# Shikimate kinase and a nanobody: questions at the interface

Target, shikimate kinase from Bacillales: MANIFFIGFMGTGKSTVGRALTERIGWKFIDTDQEIVRREKRSIPEIFASQGEAYYRELESQVIADVARNDNQVVTTGGGAVLRRENLCHMRKNGFIISLHATPEAIIERVRNQSDRPLLQQGELTEQVHRLLRERAGLYDQADLIIDTTTLTVREIVEQILRAPNVPLR

Binder, the starting nanobody: EVQLQASGGGLVQPGGSLRLSCAASGISVSLLEVSWYRQAPGKQREVVATITSSGRTNYQDSVEGRFTISRDMAKNTVYLQMNSLKPEDTAVYFCNAIMLFDSLYNYWGQGTQVTVSS

A model of the two together, with the target as the first chain:
């Protein structure tokens, strides 16, 4: 059993940390949203707009199930992968689940910096982040290891993972 | 591919009106927070008005009461109705859209020139 799955809300650093960990341990890197896009030949927003969220969530679950049958992978999942219990079940069968957390304030700051746009007021993004975090309360706790990334560098986070007990390293 | 097409700019006299359009393709405007931005020569780009995915609106103080942001779900388009235009409103206007879902998706339309001159 030799997969590492990252779960977490947007802006917690899943992709950055996942890629850095992959470089350290030499495993294959998989992003489940990139895999969905590759299979569907459409962007996630296009899938959502044409066939809705439920259809996207089914594609997400299919990709997670398929990926979980392989070994020696660092897998990053979408922020909503935790919404379906079956996804967590597939990850647990053949992997170690790492949840990345951050404070709402840190998430908002990181997401704002990604947009590269002036804002009319910051309350709208703030309200949406808080709403989603409330709706998903507790769901990101379903992991073998939880790391708060708020004040940590990518290097520090990777070092914590590498030193953690029961992480399936070779 | 998700795209935004901004249009409706032009030359207008002070006190006049224009309606800008931001037509979205590849995604429903009901999923988007759409903002109108403007940039005058030599100035920084500034946000003018925003409509959230739930339909809540916000305006820059200098345009509140004169500009109205709205959307038409059937045409998948966001409008900026600009009334009582002033020379100070002269700028290139841009629409921007974001979708906050499992990630932030961010899109910019091309600009449309608005010129208010006597």
């Amino acid at each position: 059993m030799a997969n590492i799955f990252f779960i977490g809300f947007m802006g917690t650093g899943k992709s950055t940390v996942g890629r850095a960990l992959t470089e350290r341990i030499g495993w294959k890197f998989i992003d489940t949203d990139q895999e969905i896009v590759r299979r569907e030949k459409r962007s996630i927003p296009e899938i959502f707009a044409s066939q809705g969220e439920a259809y996207y969530r089914e594609l997400e679950s299919q990709v997670i199930a398929d990926v979980a049958r392989n070994d020696n992978q660092v897998v990053t999942t979408g922020g909503g992968a935790v919404l379906r219990r079956e996804n967590l079940c597939h990850m647990r069968k053949n992997g170690f689940i790492i949840s990345l957390h951050a404070t709402p304030e840190a998430i908002i700051e990181r997401v704002r910096n990604q947009s590269d746009r002036p804002l009319l007021q910051q309350g709208e993004l703030t309200e949406q982040v808080h709403r989603l975090l409330r709706e998903r309360a507790g769901l990101y706790d379903q992991a073998d290891l939880i790391i708060d990334t708020t004040t940590l560098t990518v290097r520090e986070i990777v070092e914590q993972i590498l030193r953690a007990p029961n992480v399936p390293l070779r | 591919e998700v795209q935004l097409q901004a249009s409706g700019g032009g030359l207008v006299q002070p006190g006049g009106s224009l309606r800008l359009s931001c037509a979205a393709s590849g995604i429903s405007v009901s999923l988007l927070e759409v903002s109108w931005y403007r940039q005058a020569p030599g100035k920084q780009r500034e946000v003018v008005a925003t409509i959230t995915s739930s339909g809540r609106t916000n305006y820059q103080d200098s345009v509140e009461g004169r500009f109205t942001i709205s959307r038409d779900m059937a045409k998948n388009t966001v409008y900026l109705q600009m009334n009582s235009l002033k020379p100070e409103d002269t700028a290139v206007y841009f629409c921007n859209a974001i979708m906050l879902f499992d990630s932030l998706y961010n899109y910019w339309g091309q600009g449309t020139q608005v010129t208010v001159s006597s």

Structures and outcomes alike are computed, not measured: each effect reported here rests on how a structure prediction model scores the interface. Residues are numbered sequentially along each chain, not by an antibody scheme.

## Asp102 and its neighbours in CDR3

Does G26E + T52I + L100R + D102E reduce the binder's affinity for the target? The baseline, meaning the best design so far, is the starting nanobody. Its Gly26 (CDR1) lightly touches the target's Pro45, Glu46 and Ala49, and Thr52 (CDR2) packs against Glu124. In CDR3, Leu100 lies on Met10, Leu125 and Gln128, while Asp102 forms salt bridges with Arg57 and Arg136, sits on Gly79 and hydrogen-bonds to the backbone of Gly80, with Glu60's like charge nearby.

Prediction: Yes, affinity seems to decrease, and the baseline stays. The model gives no trustworthy placement for the new side chains, so their contacts can't be read. Arg100 would bring a charge to a largely nonpolar spot, which may contribute, but four swaps made together can't be separated.

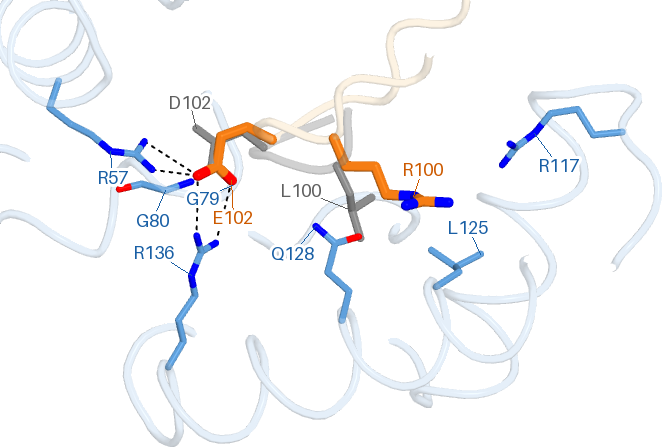
Close-up of D102E + L100R, with the old side chains in gray, the new ones in orange and target residues including Arg57, Arg136, Leu125 and Gln128 in blue. Here and below, any dashes link polar atoms that lie close in one sampled model; some don't hold up in repeat predictions, and the text doesn't count them.

Could S28L + D102Y + L104Y boost the binder's affinity for the target? In the baseline, Ser28 (CDR1) only grazes the target's Ala49. Asp102 holds its salt bridges to Arg57 and Arg136, and Leu104, also in CDR3, packs on Val111 and Ser115.

Prediction: No, it likely reduces binding, and by a wide margin. The baseline is unchanged. The new residues have no reliably modelled position. A plausible reason is that tyrosine at 102 lacks the negative charge that pairs with the two arginines, though the other swaps may share the blame.

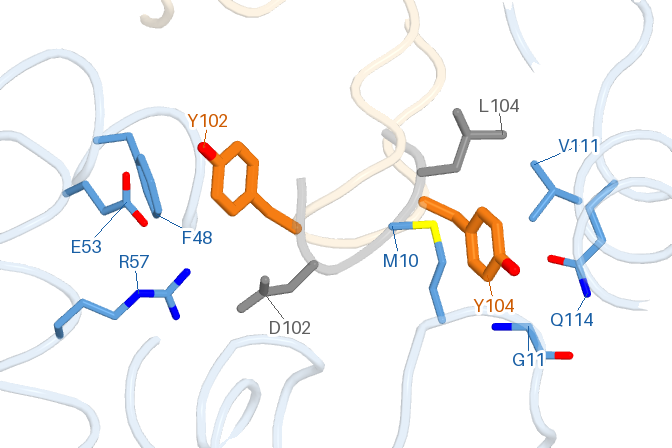
Close-up of D102Y + L104Y, with target residues including Met10, Phe48, Arg57 and Val111.

Comment on whether L104F + Y105R favours or disfavours binding to the target. Both positions are in CDR3. Leu104 packs on the target's Val111 and Ser115, and Tyr105 rests on Ile44 and Pro45.

Prediction: It strongly disfavours binding, so the baseline stays. The variant's pose is too uncertain to yield contacts. Arginine at 105 would replace an aromatic ring with a charge beside nonpolar Ile44 and Pro45, which may be part of the cause; the effect of the larger ring at 104 can't be told apart from it.

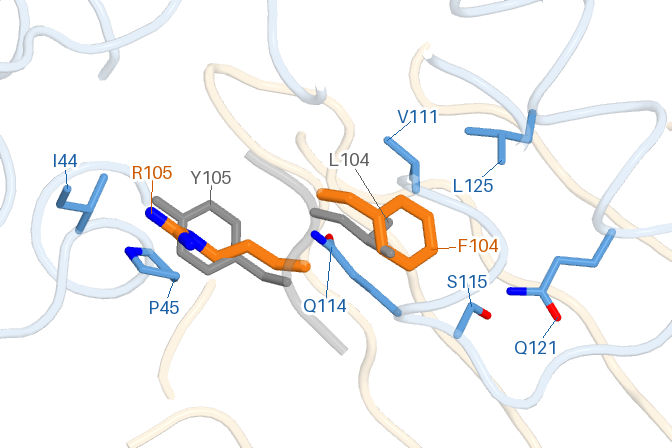
Close-up of L104F + Y105R, with target residues including Ile44, Pro45, Val111 and Ser115.

## From CDR1 to the middle of CDR3

Would the L31I + Y107D variant bind the target less well than the baseline? Leu31 (CDR1) packs on the target's Ala49, while Tyr107, at the end of CDR3, makes slight contact with Pro45.

Prediction: Yes, much less well, and the baseline is kept. The model can't place either new side chain with confidence. The old contacts are too modest to explain so large a predicted loss, and the pair can't be untangled.

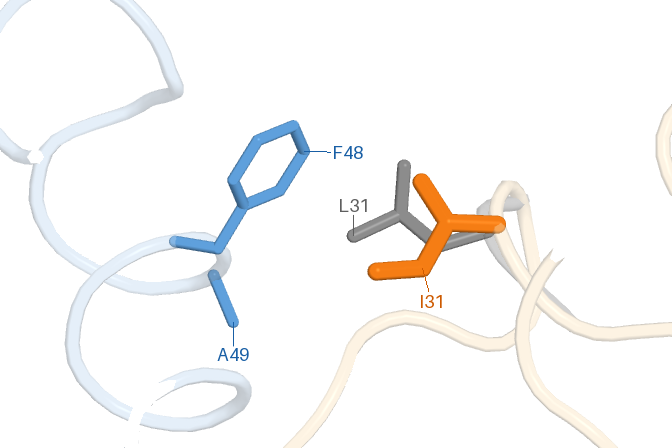
Close-up of L31I, with the variant laid onto the earlier design's pose and the target's Phe48 and Ala49 drawn.

Is F101Y + D102Y + S103L + L104H a neutral change as far as binding goes? These are four neighbours in CDR3. Phe101 packs on the target's Phe48, Glu53, Tyr56 and Arg57. Asp102 carries the salt bridges to Arg57 and Arg136, Ser103 brushes Met10, and Leu104 packs on Val111 and Ser115.

Prediction: No, it's detrimental, with a large predicted loss. The baseline stands. No dependable set of new contacts emerges. Losing the negative charge at 102 is again a likely factor, but with four adjacent swaps it can't be singled out.

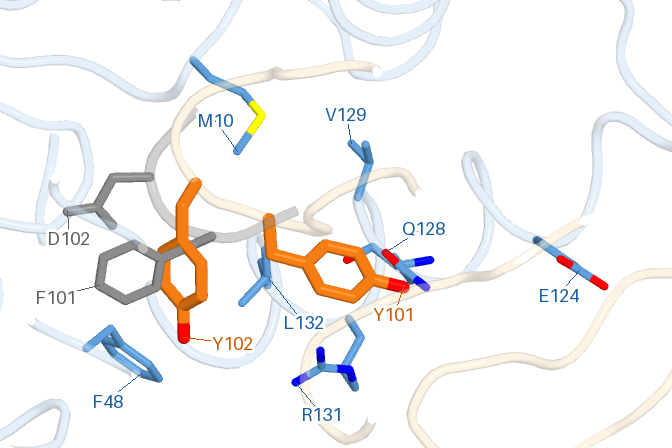
Close-up of F101Y + D102Y, with the variant laid onto the earlier design's pose and target residues including Met10, Phe48, Gln128 and Leu132 drawn.

Imagine a version of this binder that differs from the baseline only by S28D + L100E. How would its affinity for the target compare? Ser28 (CDR1) has a faint contact with the target's Ala49; Leu100 (CDR3) packs on Met10, Leu125 and Gln128.

Prediction: Far lower affinity than the baseline, which remains in place. The modelled interface is too unsure to show what the two acids touch. Glutamate at 100 probably suits this spot poorly, since it puts a charge where leucine meets Met10 and Leu125, but S28D may also matter.

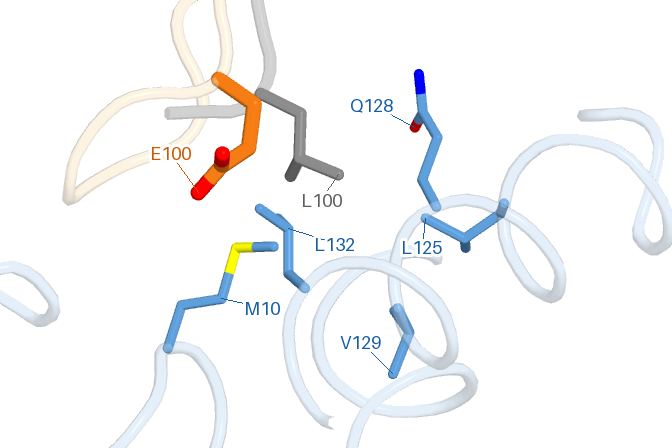
Close-up of L100E, with target residues including Met10, Leu125, Gln128 and Leu132.

Does S35G + D102K reduce the binder's affinity for the target? Ser35 (CDR1) just reaches the target's Arg117. Asp102 (CDR3) makes the salt bridges with Arg57 and Arg136 and the hydrogen bond to Gly80's backbone.

Prediction: Yes, affinity seems to decrease sharply, and the baseline carries on. The new contacts stay unresolved. Lysine reverses the charge at 102, so repulsion from the two arginines is a reasonable inference, although S35G comes along with it.

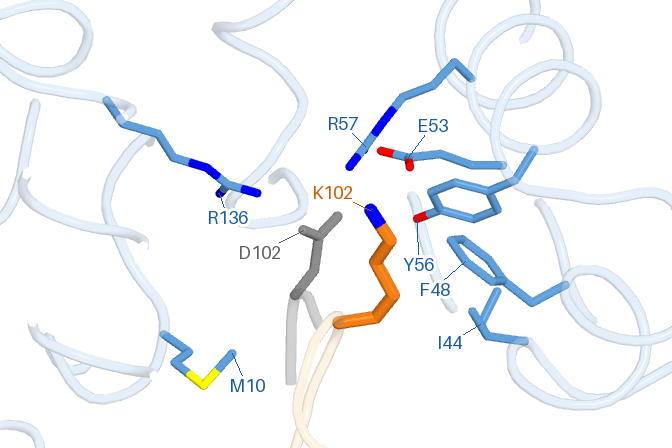
Close-up of D102K, with target residues including Phe48, Tyr56, Arg57 and Arg136.

Could L31R + L104P boost the binder's affinity for the target? Leu31 (CDR1) packs on the target's Ala49, and Leu104 (CDR3) on Val111 and Ser115.

Prediction: No, it likely reduces binding, again by a large amount, and the baseline holds. Neither new side chain gets a position worth interpreting. Proline is smaller than leucine and may fill less of the space by Val111; arginine at 31 adds a charge beside Ala49. The two effects are not separable.

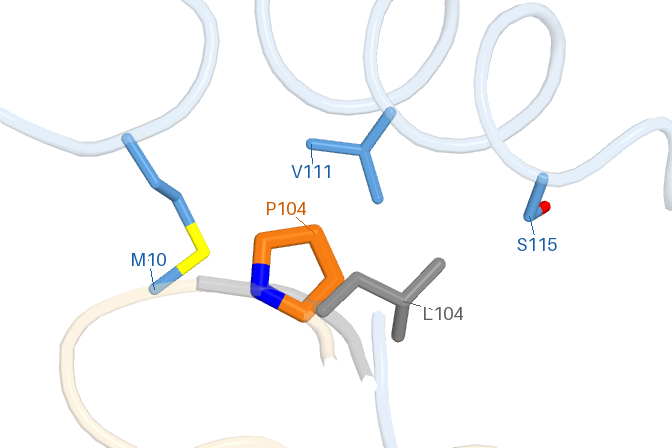
Close-up of L104P, with the target's Met10, Val111 and Ser115.

## The Arg117 side and the outer CDR2 loop

Comment on whether N96V + N106T favours or disfavours binding to the target. Both asparagines are in CDR3. Asn96 hydrogen-bonds to the target's Arg117, and Asn106's side chain hydrogen-bonds to the backbone of Ser115.

Prediction: It disfavours binding, plainly though not drastically, and the baseline stays. The variant's contacts can't be trusted. Valine's side chain can't form a hydrogen bond, so the link to Arg117 is probably lost; threonine still could form one, and its share is unknown.

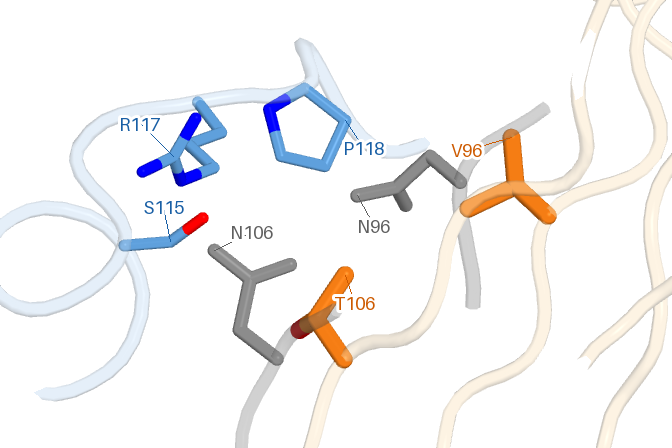
Close-up of N106T + N96V, with the target's Ser115, Arg117 and Pro118.

Would the S28A + I98W + Y105F variant bind the target less well than the baseline? Ser28 (CDR1) barely meets the target's Ala49. In CDR3, Ile98 packs on Arg117 and Tyr105 on Ile44 and Pro45.

Prediction: No, it would bind better, and it becomes the new baseline. Trp98 now packs on Leu119 and Leu125. Phe105 keeps its place on Ile44 and Pro45, and Ala28 still touches Ala49 only lightly. The gain comes despite losses elsewhere: the binder's Glu33 gives up its salt bridge with Arg117, and Tyr37 its hydrogen bond to Arg117 and its packing on Pro118. Trp98's broad aromatic surface against two leucines may help, but the three swaps arrive together.

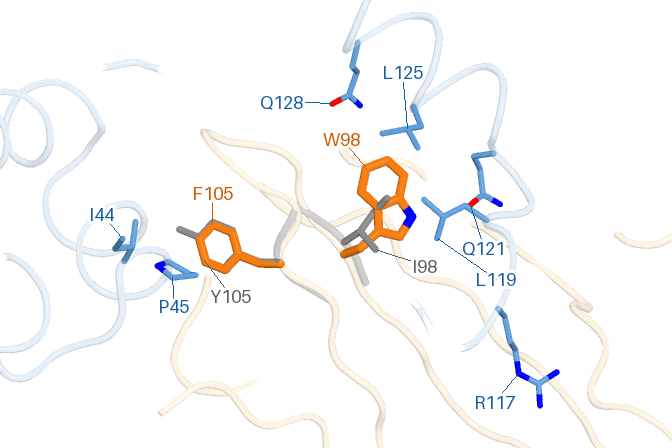
Close-up of I98W + Y105F, with target residues including Ile44, Pro45, Leu119 and Leu125.

Is S53T + S54D a neutral change as far as binding goes? Both serines are in CDR2, and neither has a lasting contact with the target.

Prediction: Yes, neutral; the baseline is not replaced. Thr53 and Asp54 make no lasting contact either, which fits the unchanged prediction.

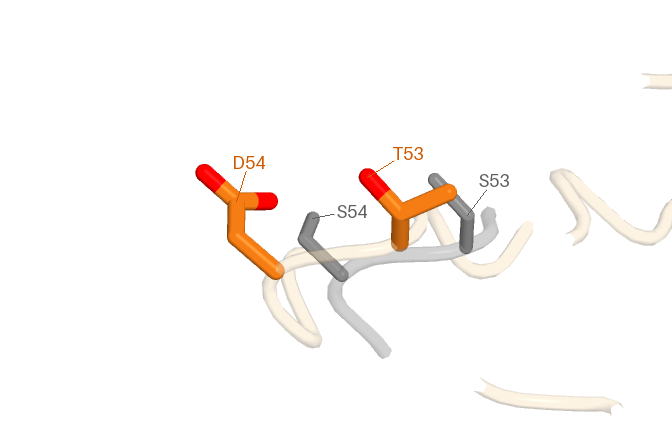
Close-up of S53T + S54D, where no target residue is close enough to be drawn.

## Around Met10, Phe48 and Gln128

Imagine a version of this binder that differs from the baseline only by L100I + F101I. How would its affinity for the target compare? In CDR3, Leu100 packs on the target's Met10, Leu125 and Gln128, and Phe101 on Ile44, Phe48, Glu53, Tyr56 and Arg57.

Prediction: Higher affinity than the baseline, and this design takes over that role. Ile100 packs on Met10, Gln128 and Leu132; Ile101 on Ile44, Pro45 and Phe48. The binder's Asp102 also gains packing on Gly78. Isoleucine at 101 gives up Phe101's contacts with the polar and charged residues but keeps a nonpolar group against nonpolar ones, which may be why it suits. The swaps are not tested apart.

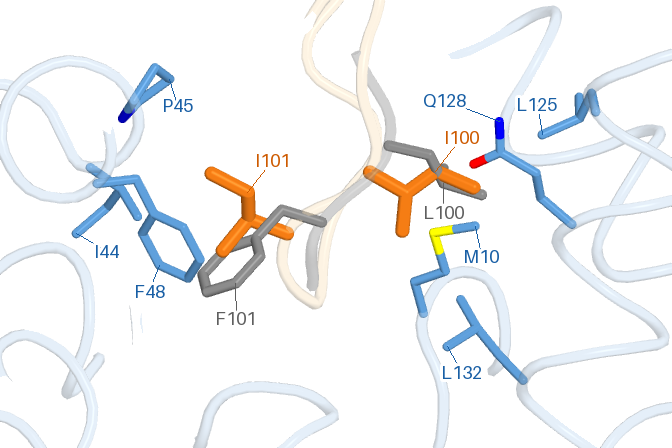
Close-up of F101I + L100I, with target residues including Met10, Pro45, Phe48 and Gln128.

Does S35N + N96R + D102G reduce the binder's affinity for the target? Ser35 (CDR1) now lightly touches the target's Gln121, and Asn96 (CDR3) Leu119. Asp102 has its salt bridges with Arg57 and Arg136, its packing on Gly78 and Gly79, and its hydrogen bond to Gly80's backbone.

Prediction: Yes, affinity seems to decrease greatly, so the baseline remains. The variant's arrangement is left undetermined. Glycine has no side chain with which to make those salt bridges, a likely contributor alongside two other untested swaps.

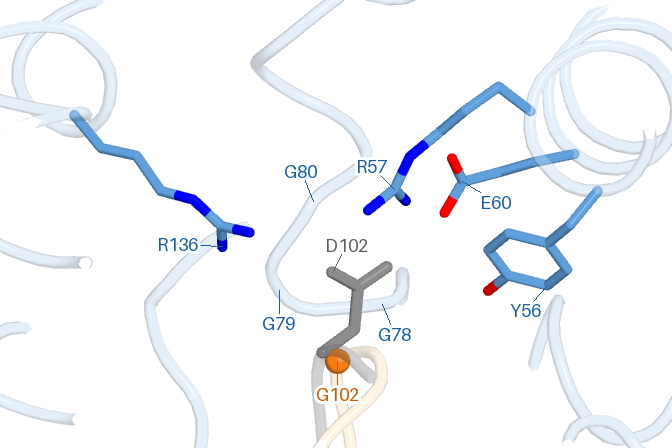
Close-up of D102G, with target residues including Arg57, Glu60, Gly80 and Arg136.

Could S35A + R56L + F105L + N106H boost the binder's affinity for the target? Ser35 (CDR1) has its light touch on the target's Gln121, and Arg56 (CDR2) a salt bridge with Glu124. In CDR3, Phe105 packs on Ile44 and Pro45, while Asn106 packs on Leu119 and its side chain hydrogen-bonds to Arg117's backbone.

Prediction: No, it likely reduces binding, and heavily; the baseline is retained. New contacts remain unknown. Leucine at 56 can't form a salt bridge with Glu124, one possible reason among four swaps.

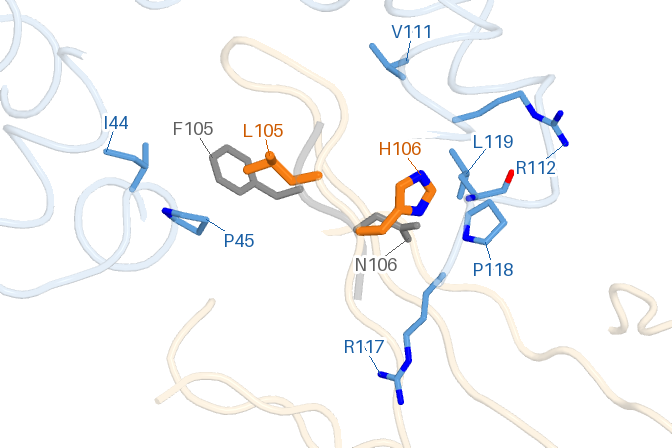
Close-up of F105L + N106H, with the variant laid onto the earlier design's pose and target residues including Ile44, Pro45, Arg117 and Leu119 drawn.

Comment on whether E33V + I101S + S103G favours or disfavours binding to the target. Glu33 (CDR1) hydrogen-bonds to the target's Gln128 but sits near the like charge of Glu124. In CDR3, Ile101 packs on Ile44, Pro45 and Phe48, and Ser103 skims Met10.

Prediction: It disfavours binding by a large margin, and the baseline stays. Here the new contacts can be read. Val33 packs on Glu124, Ser101 keeps Phe48 and hydrogen-bonds to Arg57, and Gly103 still skims Met10. The whole pose shifts. The binder's Val2 gains Ala49, Ser53 a hydrogen bond to Gln128 and Arg56 a salt bridge with Glu127, while Glu1 loses its backbone hydrogen bond to Glu46, Ile27 its packing on Pro45 and Asp102 its packing on Gly78. Serine is smaller and more polar than isoleucine, so weaker nonpolar packing at 101 may be part of the cause.

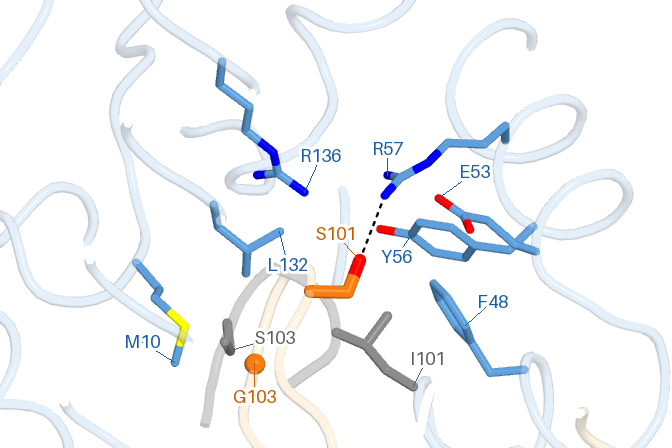
Close-up of I101S + S103G, with target residues including Met10, Phe48, Tyr56 and Arg57.

## Gln121, CDR2 and the far ends of CDR3

Would the L32T + T50S + S53T + F105Y variant bind the target less well than the baseline? Leu32 (CDR1) and Ser53 (CDR2) have no steady target contact. Thr50 (CDR2) slightly touches the target's Gln121, and Phe105 (CDR3) packs on Ile44 and Pro45.

Prediction: No, it would bind better, and it becomes the baseline. Ser50 now hydrogen-bonds to Gln121, and Tyr105 packs just where phenylalanine did. Thr32 and Thr53 still reach nothing steadily. Elsewhere, the binder's Ala28 packs on Ala49, and Asp102 comes near the like charge of Asp33. The new hydrogen bond may help, but no swap is isolated.

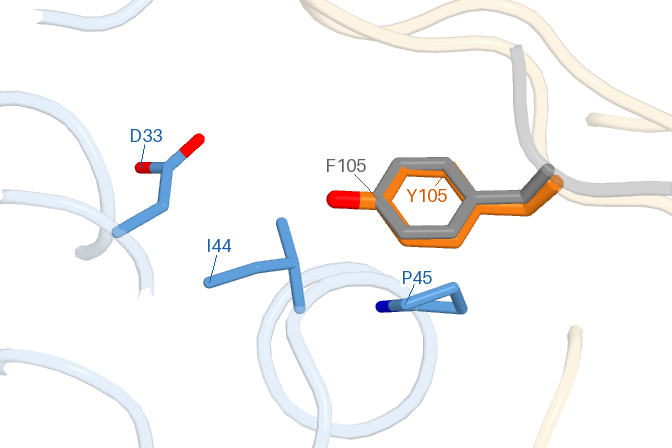
Close-up of F105Y, with the target's Asp33, Ile44 and Pro45.

Is N58F + W98D a neutral change as far as binding goes? Asn58 (CDR2) makes minor contact with the target's Gln121, and Trp98 (CDR3) packs on Glu124, Leu125 and Gln128.

Prediction: Yes, neutral, and the baseline is kept. Phe58 packs on Leu120 and Gln121, and Asp98 forms a salt bridge with Arg117. The binder's Tyr37 now packs on Arg117 and Pro118 and hydrogen-bonds to Pro118's backbone. Against that, Ser50 loses its hydrogen bond to Gln121, Arg56 its salt bridge with Glu124 and Ile101 its packing on Ile44. Gains and losses may roughly cancel.

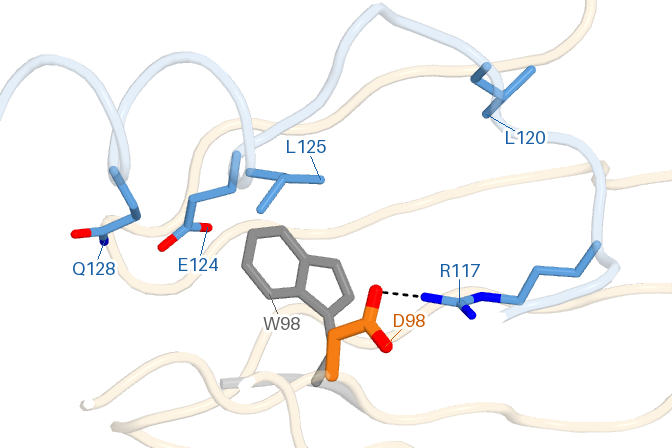
Close-up of W98D, with target residues including Arg117, Glu124, Leu125 and Gln128.

Imagine a version of this binder that differs from the baseline only by S50F + I100V + D102Y + L104P. How would its affinity for the target compare? Ser50 (CDR2) hydrogen-bonds to the target's Gln121. In CDR3, Ile100 packs on Met10 and Gln128, and Leu104 on Val111. Asp102 has salt bridges with Arg57 and Arg136, hydrogen bonds to Tyr56 and Gly80's backbone, and packing on Gly78 and Gly79, despite the nearby charges of Asp33 and Glu60.

Prediction: Much lower affinity than the baseline. No reliable contacts can be assigned to the new residues. Tyrosine's lack of charge at 102 is a likely factor, though three other swaps accompany it.

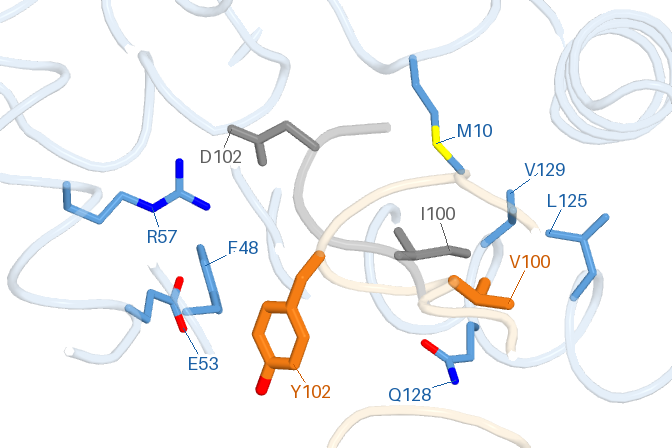
Close-up of D102Y + I100V, with the variant laid onto the earlier design's pose and target residues including Met10, Arg57, Leu125 and Gln128 drawn.

The best design overall is therefore the one reached with L32T + T50S + S53T + F105Y, predicted to bind far better than the starting nanobody: EVQLQASGGGLVQPGGSLRLSCAASGIAVSLTEVSWYRQAPGKQREVVASITTSGRTNYQDSVEGRFTISRDMAKNTVYLQMNSLKPEDTAVYFCNAWMIIDSLYNYWGQGTQVTVSS

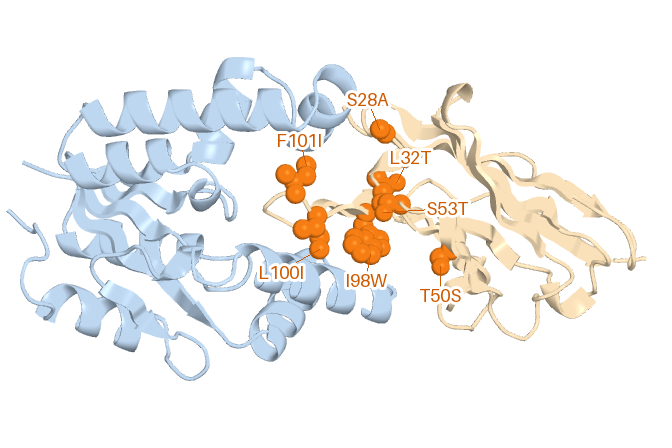
The whole final complex, with the target in pale blue, the binder in pale orange and the side chains that differ from the start as orange spheres.

## What this target wants from a binder

The predictions favor a CDR3 with one acid set among nonpolar side chains. Asp102 faces the target's Arg57 and Arg136, and every design that replaces it, whether with glutamate, tyrosine, lysine or glycine, is predicted to do worse. Other swaps always come along, so the case is strong but not isolated.

Around it, positions 100 and 101 favor nonpolar side chains against Met10, Ile44 and Phe48. Isoleucine at both appears in an improved design, while charge at 100 and serine or tyrosine at 101 appear only in weaker ones. Leu104 by Val111 is best left alone on present evidence: phenylalanine, tyrosine, histidine and proline all occur in losing combinations. Position 105 favors an aromatic ring on Ile44 and Pro45, with tyrosine and phenylalanine both found in improved designs and arginine and leucine only in losing ones.

Position 98 is more flexible. Tryptophan belongs to an improved design, yet aspartate, paired with N58F, holds level by engaging Arg117. In CDR2, a small polar Ser50 can reach Gln121, and Arg56 can pair with Glu124, though the level result for N58F + W98D, which loses both contacts, suggests that neither is indispensable. Positions 53 and 54 make little steady contact and seem tolerant.

What to avoid, as far as the predictions go, is losing or reversing the charge at 102, placing charge among the nonpolar contacts of 100 and 105, and trimming the nonpolar bulk at 101.